# Nanobody design against a bacterial DUF4406 domain-containing protein

Target sequence: MILVAGPYRSGTGDDPAKLRANVDSMNDVAVRLFRQGHLPVTGEALALPLIERAGSGTVGDAVFDEIFHPISSRLLSRCDAVLRVGGPSAGADEMVRQARAEGKLVFTALDDVPGPA

Starting nanobody (VHH): EVQLVESGGGVVQPGGSLRLSCAASGFTVSNYWMYWYRQAAGIERELIASIYPGGKTVYVDSVKGRFTISRDNSENTMYLQMNSLRAEDTGLYYCARIRSDGFDSDSENAEDYDYWGQGTLVTVSS

Computed backbone of the complex, before any changes:
Amino acid sequence: MILVAGPYRSGTGDDPAKLRANVDSMNDVAVRLFRQGHLPVTGEALALPLIERAGSGTVGDAVFDEIFHPISSRLLSRCDAVLRVGGPSAGADEMVRQARAEGKLVFTALDDVPGPA
Amino acid sequence: EVQLVESGGGVVQPGGSLRLSCAASGFTVSNYWMYWYRQAAGIERELIASIYPGGKTVYVDSVKGRFTISRDNSENTMYLQMNSLRAEDTGLYYCARIRSDGFDSDSENAEDYDYWGQGTLVTVSS
Repeated sequence: MILVAGPYRSGTGDDPAKLRANVDSMNDVAVRLFRQGHLPVTGEALALPLIERAGSGTVGDAVFDEIFHPISSRLLSRCDAVLRVGGPSAGADEMVRQARAEGKLVFTALDDVPGPA
Repeated sequence: EVQLVESGGGVVQPGGSLRLSCAASGFTVSNYWMYWYRQAAGIERELIASIYPGGKTVYVDSVKGRFTISRDNSENTMYLQMNSLRAEDTGLYYCARIRSDGFDSDSENAEDYDYWGQGTLVTVSS
């Protein structure tokens, strides 16, 4: 299972269109991983539906902060690898730091990801 | 405003124990990657322990089995329990939250900045 990590809020000023563009970019990479035979995931795909159902009103509110990083961190602990994509993001860089500390594979380019078994 | 305040340092004999505290304000400790660093005289700060938002803890080999990182959400405080202290554990201990890589210079997000406490001094001497 490969986590695709990249910017969500970083560089966006919380503009909904820029937030969506960041999610779409990570999902485009995830589709390519899927077609290569991998199981891709993003923290945003797991976190954002839960944040909505938990009653978050705005990005970065108390409900958002309760869920976003903790669930992404738990998801990462279950992954085999991280693929770090996109521009600057402190949150994505902390995910990579955690992945390295947990002994997981870290890739920075899709072409570096080996085929599944 | 994000602030971190370390406390609990002091002078202790080899083999002794100390518990450091990192009181946080402006954010919830359990929602972020949190770290303990130490700095001995003439050396750069070194990471020694981490606690992740998911709850997992990681230690460098030199402290594994002797130090325990934890947190208490009711007090919004992170702790470092230090047991079996050695002279080489002497130094200034810092707690830290999530760092910025500097590319988001107009950042509206506090998460993109490094936050450090002032440090608390631990001296292990006979």

The site is largely helical, covering target residues D65 to S77 and A90 to E102, with the R9 and S10 loop alongside. Numbering runs sequentially along each chain and follows no antibody scheme. All structures and binding effects here are computed predictions, not experimental results.

In the starting nanobody, CDR1 residues N31 and Y32 meet target D65 and H69, while W33 and Y35 reach the helix bearing target E94. CDR2 residues Y52, P53, G54 and K56 span the surface from target H69 to E102, and CDR3 rests I98 against target E94. All mutations are in the nanobody, and each trial is compared with the current lead, initially this design.

## Trial 1: G102D

G102D in CDR3 scores level with the starting design and is not kept. Glycine has no stable contact, whereas aspartate lies against target R9 and hydrogen-bonds through its backbone to target S10. These additions bring no predicted benefit.

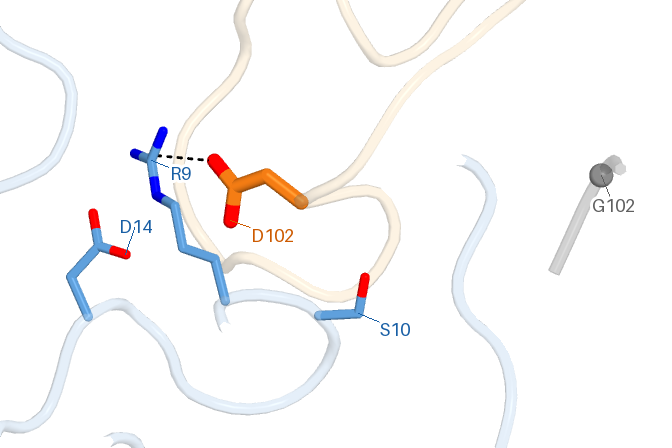
G102D near target R9, S10 and D14, with the old binder overlaid on the new pose, the old residue gray, the new one orange and target residues blue. In every panel, a dashed line is a polar contact in that particular model; the text counts only contacts that most of the models share.

## Trial 2: W33G

W33G in CDR1 scores far below the starting design. Tryptophan sits against target H69, E94 and M95 and hydrogen-bonds to Q98. With glycine, the nanobody cannot be placed reliably, suggesting that this sequence depends on the large ring to settle on the site.

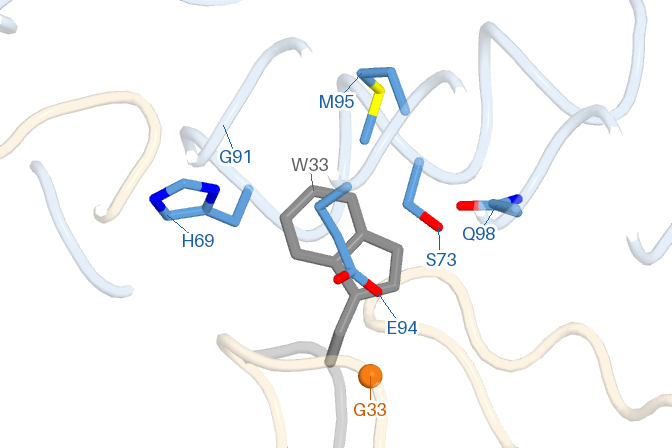
W33G among target H69, E94, M95 and Q98.

## Trial 3: V58S

V58S in CDR2 is predicted to strengthen binding and becomes the current lead. Valine and the smaller, polar serine both only graze target A101. Nanobody K56 gains contact with target S77, while Y52 and K56 stop packing against target E102 and N31 loses its backbone hydrogen bond to target H69. These changes do not clearly explain the gain.

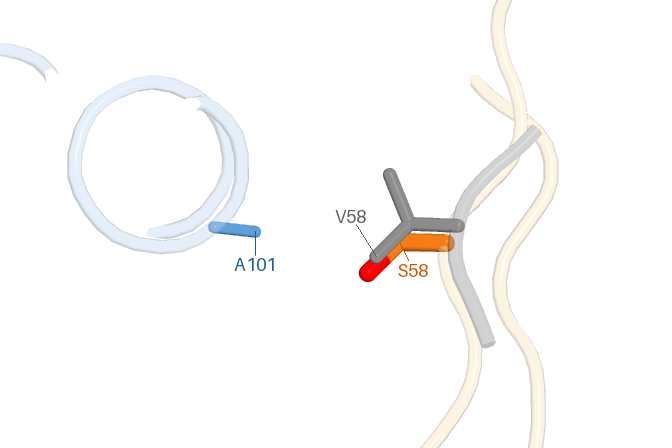
V58S beside target A101.

## Trial 4: S58V and D112K

S58V together with CDR3 mutation D112K scores below the current lead. Restoring valine reverses the contact changes of trial 3, and lysine loses the aspartate's faint touch on target A90. The reversion could account for the drop, so the effect of D112K is unknown.

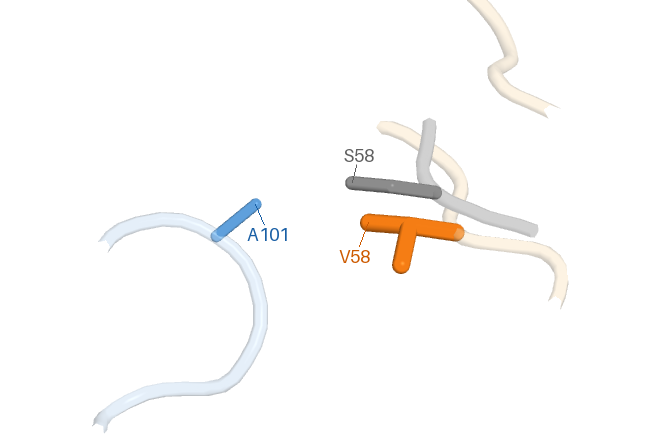
S58V beside target A101.

## Trial 5: Y32T

Y32T in CDR1 is predicted to weaken binding. The tyrosine lies against target H69, which threonine is probably too short to reach. Nanobody Y35 also loses its packing against target E94, although Y52 regains contact with target E102.

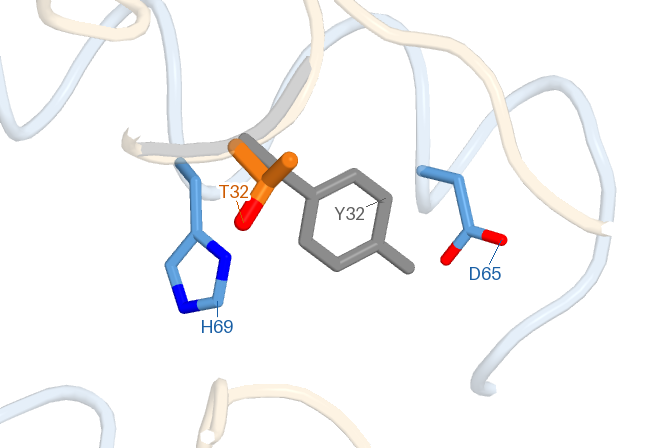
Y32T near target D65 and H69.

## Trial 6: W33Q and D112V

Combining W33Q with D112V scores far below the current lead. No reliable complex emerges. Glutamine can hydrogen-bond but lacks the broad ring that covers target H69, E94 and M95, whereas nanobody D112 only brushes target A90. W33Q is the likelier cause, but the trial does not separate the two.

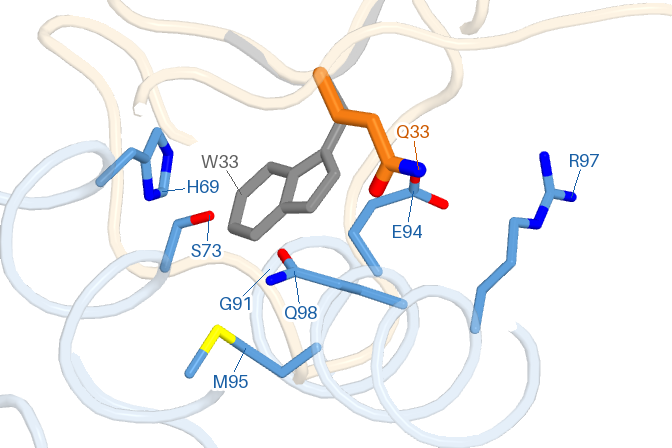
W33Q overlaid on the earlier pose, near target H69, E94, M95 and Q98.

## Trial 7: N31K and G102S

N31K in CDR1 with G102S in CDR3 is predicted to weaken binding sharply. Asparagine rests on target D65 and hydrogen-bonds to its backbone, while glycine skims target S10. Although lysine might seem suited to an acidic neighbour, the variant has no dependable placement, and neither mutation can be blamed alone.

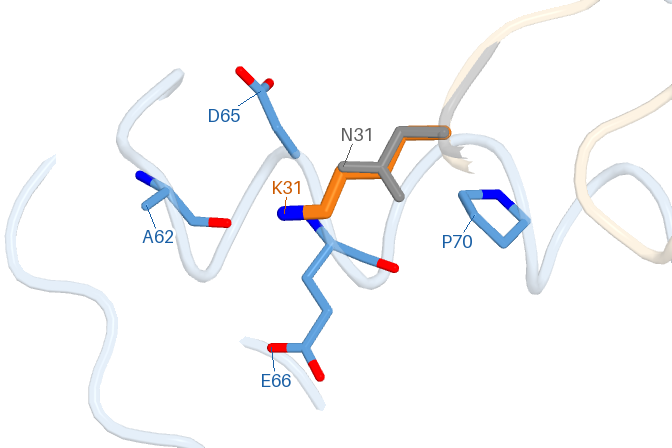
N31K overlaid on the earlier pose, near target A62, D65, E66 and P70.

## Trial 8: D101A

D101A in CDR3 scores below the current lead. Aspartate makes marginal contact with target R9, and alanine has no lasting partner. Losing a loose attraction between opposite charges may explain the drop.

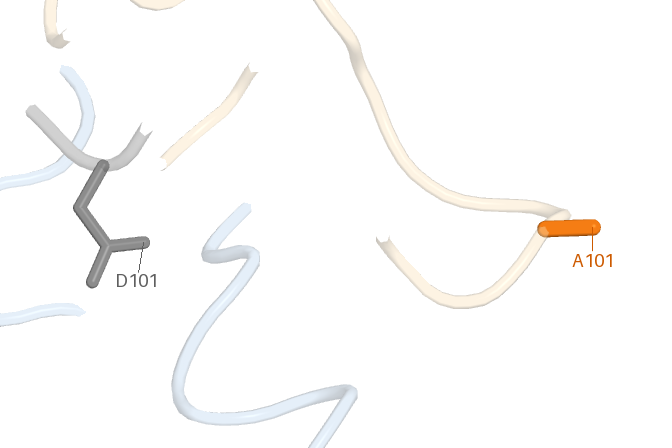
D101A with the old binder overlaid on the new pose and no target residue close enough to draw.

## Trial 9: Y52Q

With Y52Q in CDR2, the design scores far below the current lead. Tyrosine leans on target Q98, and the glutamine variant cannot be positioned with confidence. A flexible amide is probably a poor substitute for a flat aromatic surface against this helix.

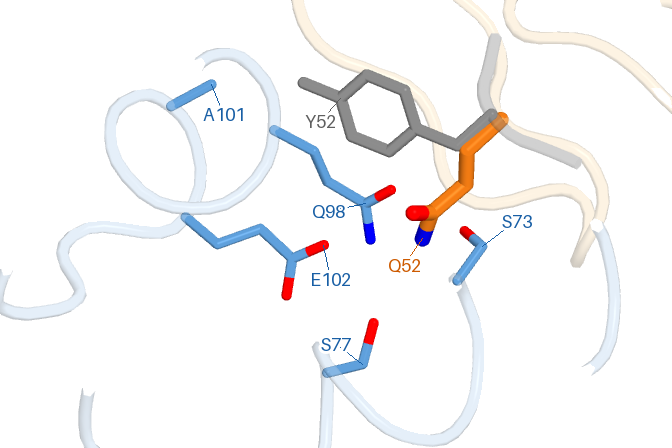
Y52Q overlaid on the earlier pose, near target Q98, A101 and E102.

## Trial 10: G54T

G54T in CDR2 is predicted to weaken binding greatly. The glycine backbone hydrogen-bonds to target S73, and threonine leaves the binding arrangement unresolved. Its branched side chain may crowd the helix or disfavor a turn that glycine adopts easily.

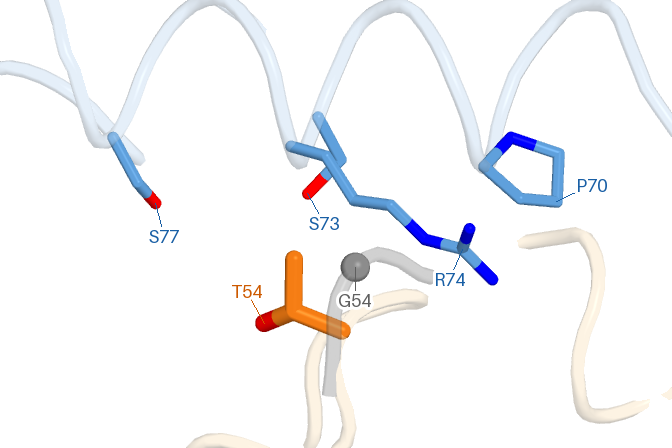
G54T near target P70, S73, R74 and S77.

## Trial 11: Y32S and P53I

The pair Y32S and P53I scores far below the current lead. Tyrosine and proline both contact target H69, and proline also fits against target P70 and S73. The variant yields no trustworthy complex. Losing the aromatic ring, reshaping CDR2 or both could be responsible.

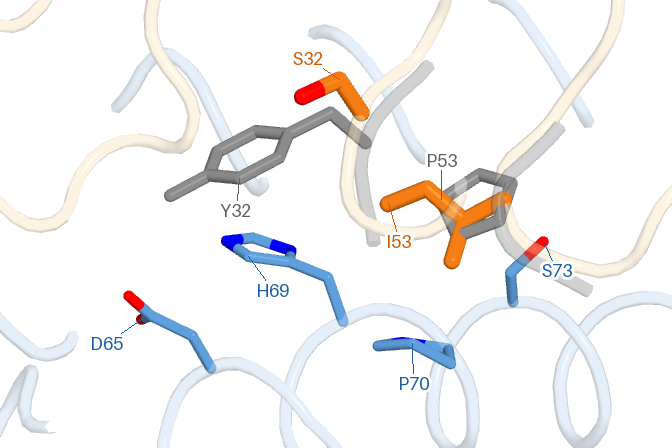
P53I and Y32S near target D65, H69, P70 and S73.

## Trial 12: W33G

W33G, now made alongside S58, scores above the current lead and is carried forward. Glycine gives up the tryptophan's contacts with target H69, M95 and Q98 and scarcely reaches E94. In exchange, nanobody Y52 gains target R97 and A101, and P53 gains target E94. The hydrogen bonds from N31 to target D65 and from Y37 to target R97 disappear, as does the K56 salt bridge to target E102.

Removing the bulky ring appears to let CDR2 settle closer to the helix. Only V58S distinguishes this variant from that of trial 2, so the predicted effect depends on position 58, though the contacts do not show why.

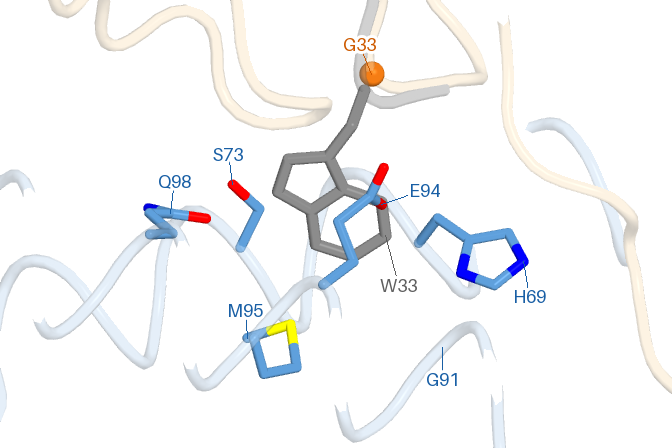
W33G among target H69, E94, M95 and Q98.

## Trial 13: P53V

P53V is predicted to weaken binding severely. Proline now bridges both helices, touching target H69, P70, S73 and E94, and the valine variant finds no convincing placement. Since valine is similarly small and nonpolar, proline's ring shape and backbone constraint probably matter.

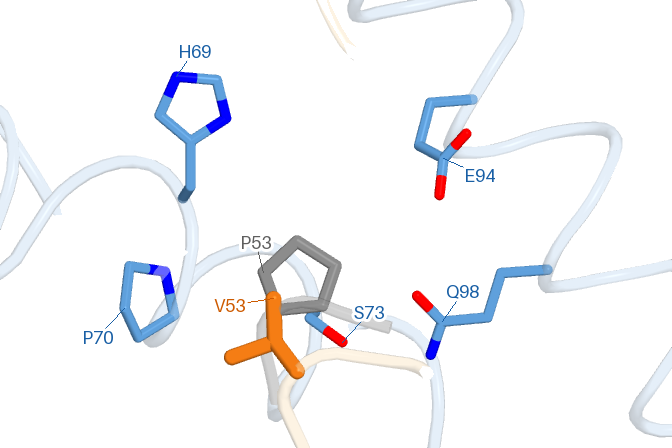
P53V among target H69, P70, S73 and E94.

## Trial 14: N31Y

N31Y scores below the current lead. Tyrosine keeps the contact with target D65 and adds E66, but nanobody D101 loses its packing against target R9. The extra CDR1 contact may come at the expense of the fit of CDR3.

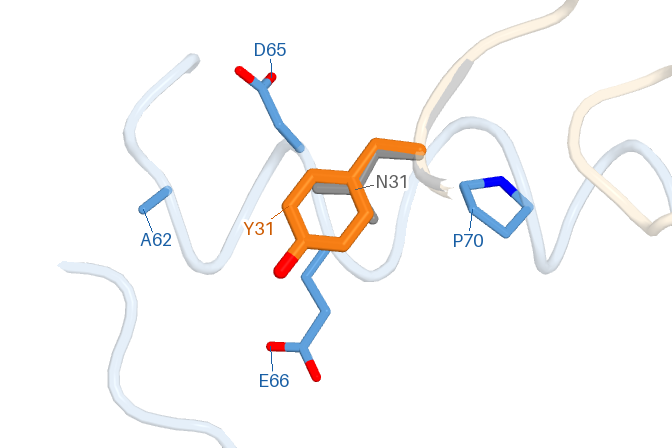
N31Y near target A62, D65, E66 and P70.

## Trial 15: I98L

I98L in CDR3 is predicted to weaken binding. Isoleucine nestles against target A90 and E94, whereas leucine only grazes target R97, and the nanobody shifts. Its S100 gains hydrogen bonds to target H69 and G91, and its G102 backbone bonds to target S10, but Y35 loses packing against target E94. Isoleucine's branching near the backbone seems to provide a fit that the new bonds cannot replace.

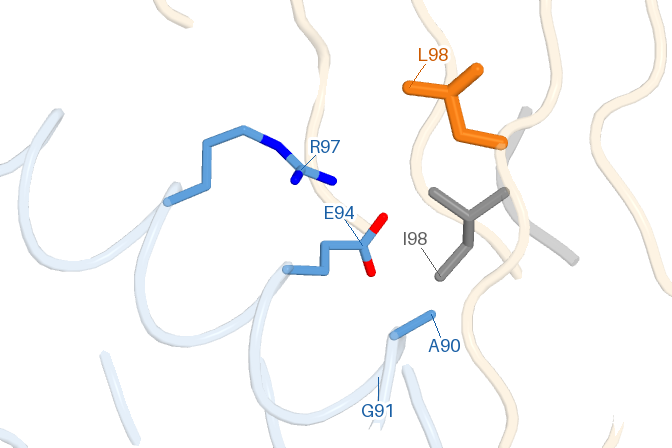
I98L near target A90, G91, E94 and R97.

## Trial 16: Y52F and G102D

Y52F with G102D scores above the current lead, and both are kept. Phenylalanine preserves the contacts with target R97, Q98 and A101, so the tyrosine hydroxyl appears dispensable. Aspartate lightly touches target R9, where glycine has no stable contact. G102D alone makes no difference in trial 1, which hints at Y52F, but the background has changed and neither can be credited with certainty.

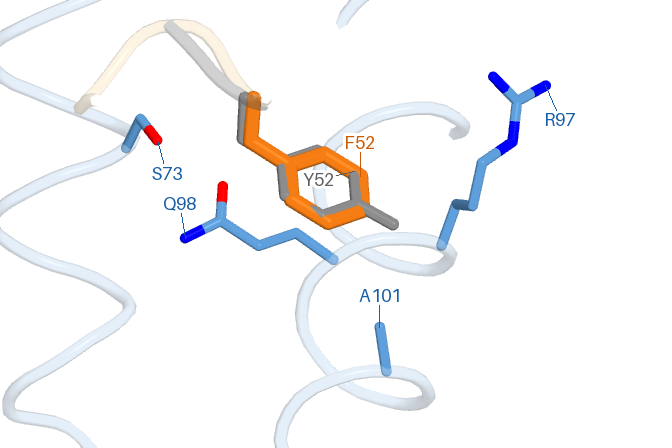
Y52F near target S73, R97, Q98 and A101.

## Trial 17: D101A

D101A, repeated in this background, scores far below the current lead. Aspartate now hydrogen-bonds to target S89 and the backbone of A90 and G91, rests against A90, and forms a backbone-to-backbone hydrogen bond with target S10. Alanine merely sits against target R9. Losing a carboxylate anchored by these donors plausibly explains why the penalty exceeds that of trial 8.

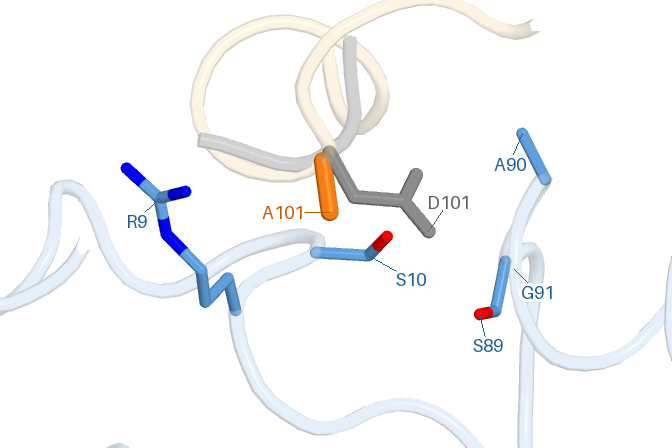
D101A near target R9, S10, S89, A90 and G91.

## Trial 18: G33Y

G33Y is predicted to weaken binding substantially. Tyrosine fills out glycine's faint contact with target E94 and both touches and hydrogen-bonds to target Q98. The nanobody shifts and recovers the K56 salt bridge to target E102, but F52 loses target R97 and P53 loses target E94. Renewed bulk appears to undo the close seating of CDR2.

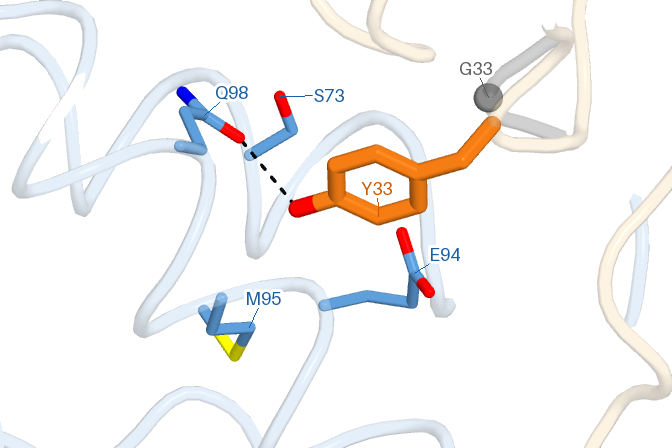
G33Y near target S73, E94, M95 and Q98.

## The best design

The design from trial 16 is the best overall, carrying W33G, Y52F, V58S and G102D. It scores far above the start, and its interface is predicted with confidence.

Final sequence: EVQLVESGGGVVQPGGSLRLSCAASGFTVSNYGMYWYRQAAGIERELIASIFPGGKTSYVDSVKGRFTISRDNSENTMYLQMNSLRAEDTGLYYCARIRSDDFDSDSENAEDYDYWGQGTLVTVSS

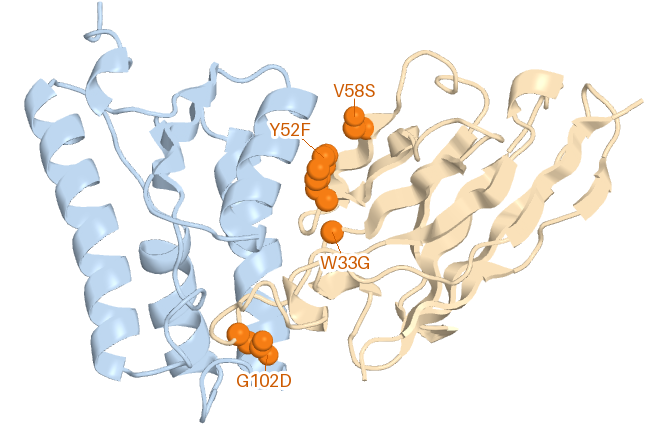
The whole final complex, with the target pale blue, the nanobody pale orange and side chains that differ from the start as orange spheres.

## What this target wants from a binder

The predictions favor a CDR2 seated closely across both helices. That means an aromatic ring at nanobody position 52 against target R97, Q98 and A101, proline at 53 between target H69 and E94, and glycine at 54 with its backbone bonded to target S73.

In CDR1, they favor Y32, which in the final model lies against target H69 and hydrogen-bonds to D65, and the compact N31 beside it. Nanobody Y35 hydrogen-bonds to target E94, though no trial varies it. Glycine is preferred at 33 when serine occupies 58, but tryptophan does far better than glycine when valine is there.

In CDR3, they favor isoleucine at 98 against target A90 and E94, and aspartate at 101 to accept hydrogen bonds from target S89, A90 and G91. Nanobody D102 is peripheral, with no demonstrated benefit of its own.

The changes to avoid, by these predictions, are replacing P53 or G54 with branched residues, removing the ring at 32 or 52, stripping the carboxylate from 101, and restoring bulk at 33 once CDR2 sits close. New contacts offer little predicted value when they displace this core fit.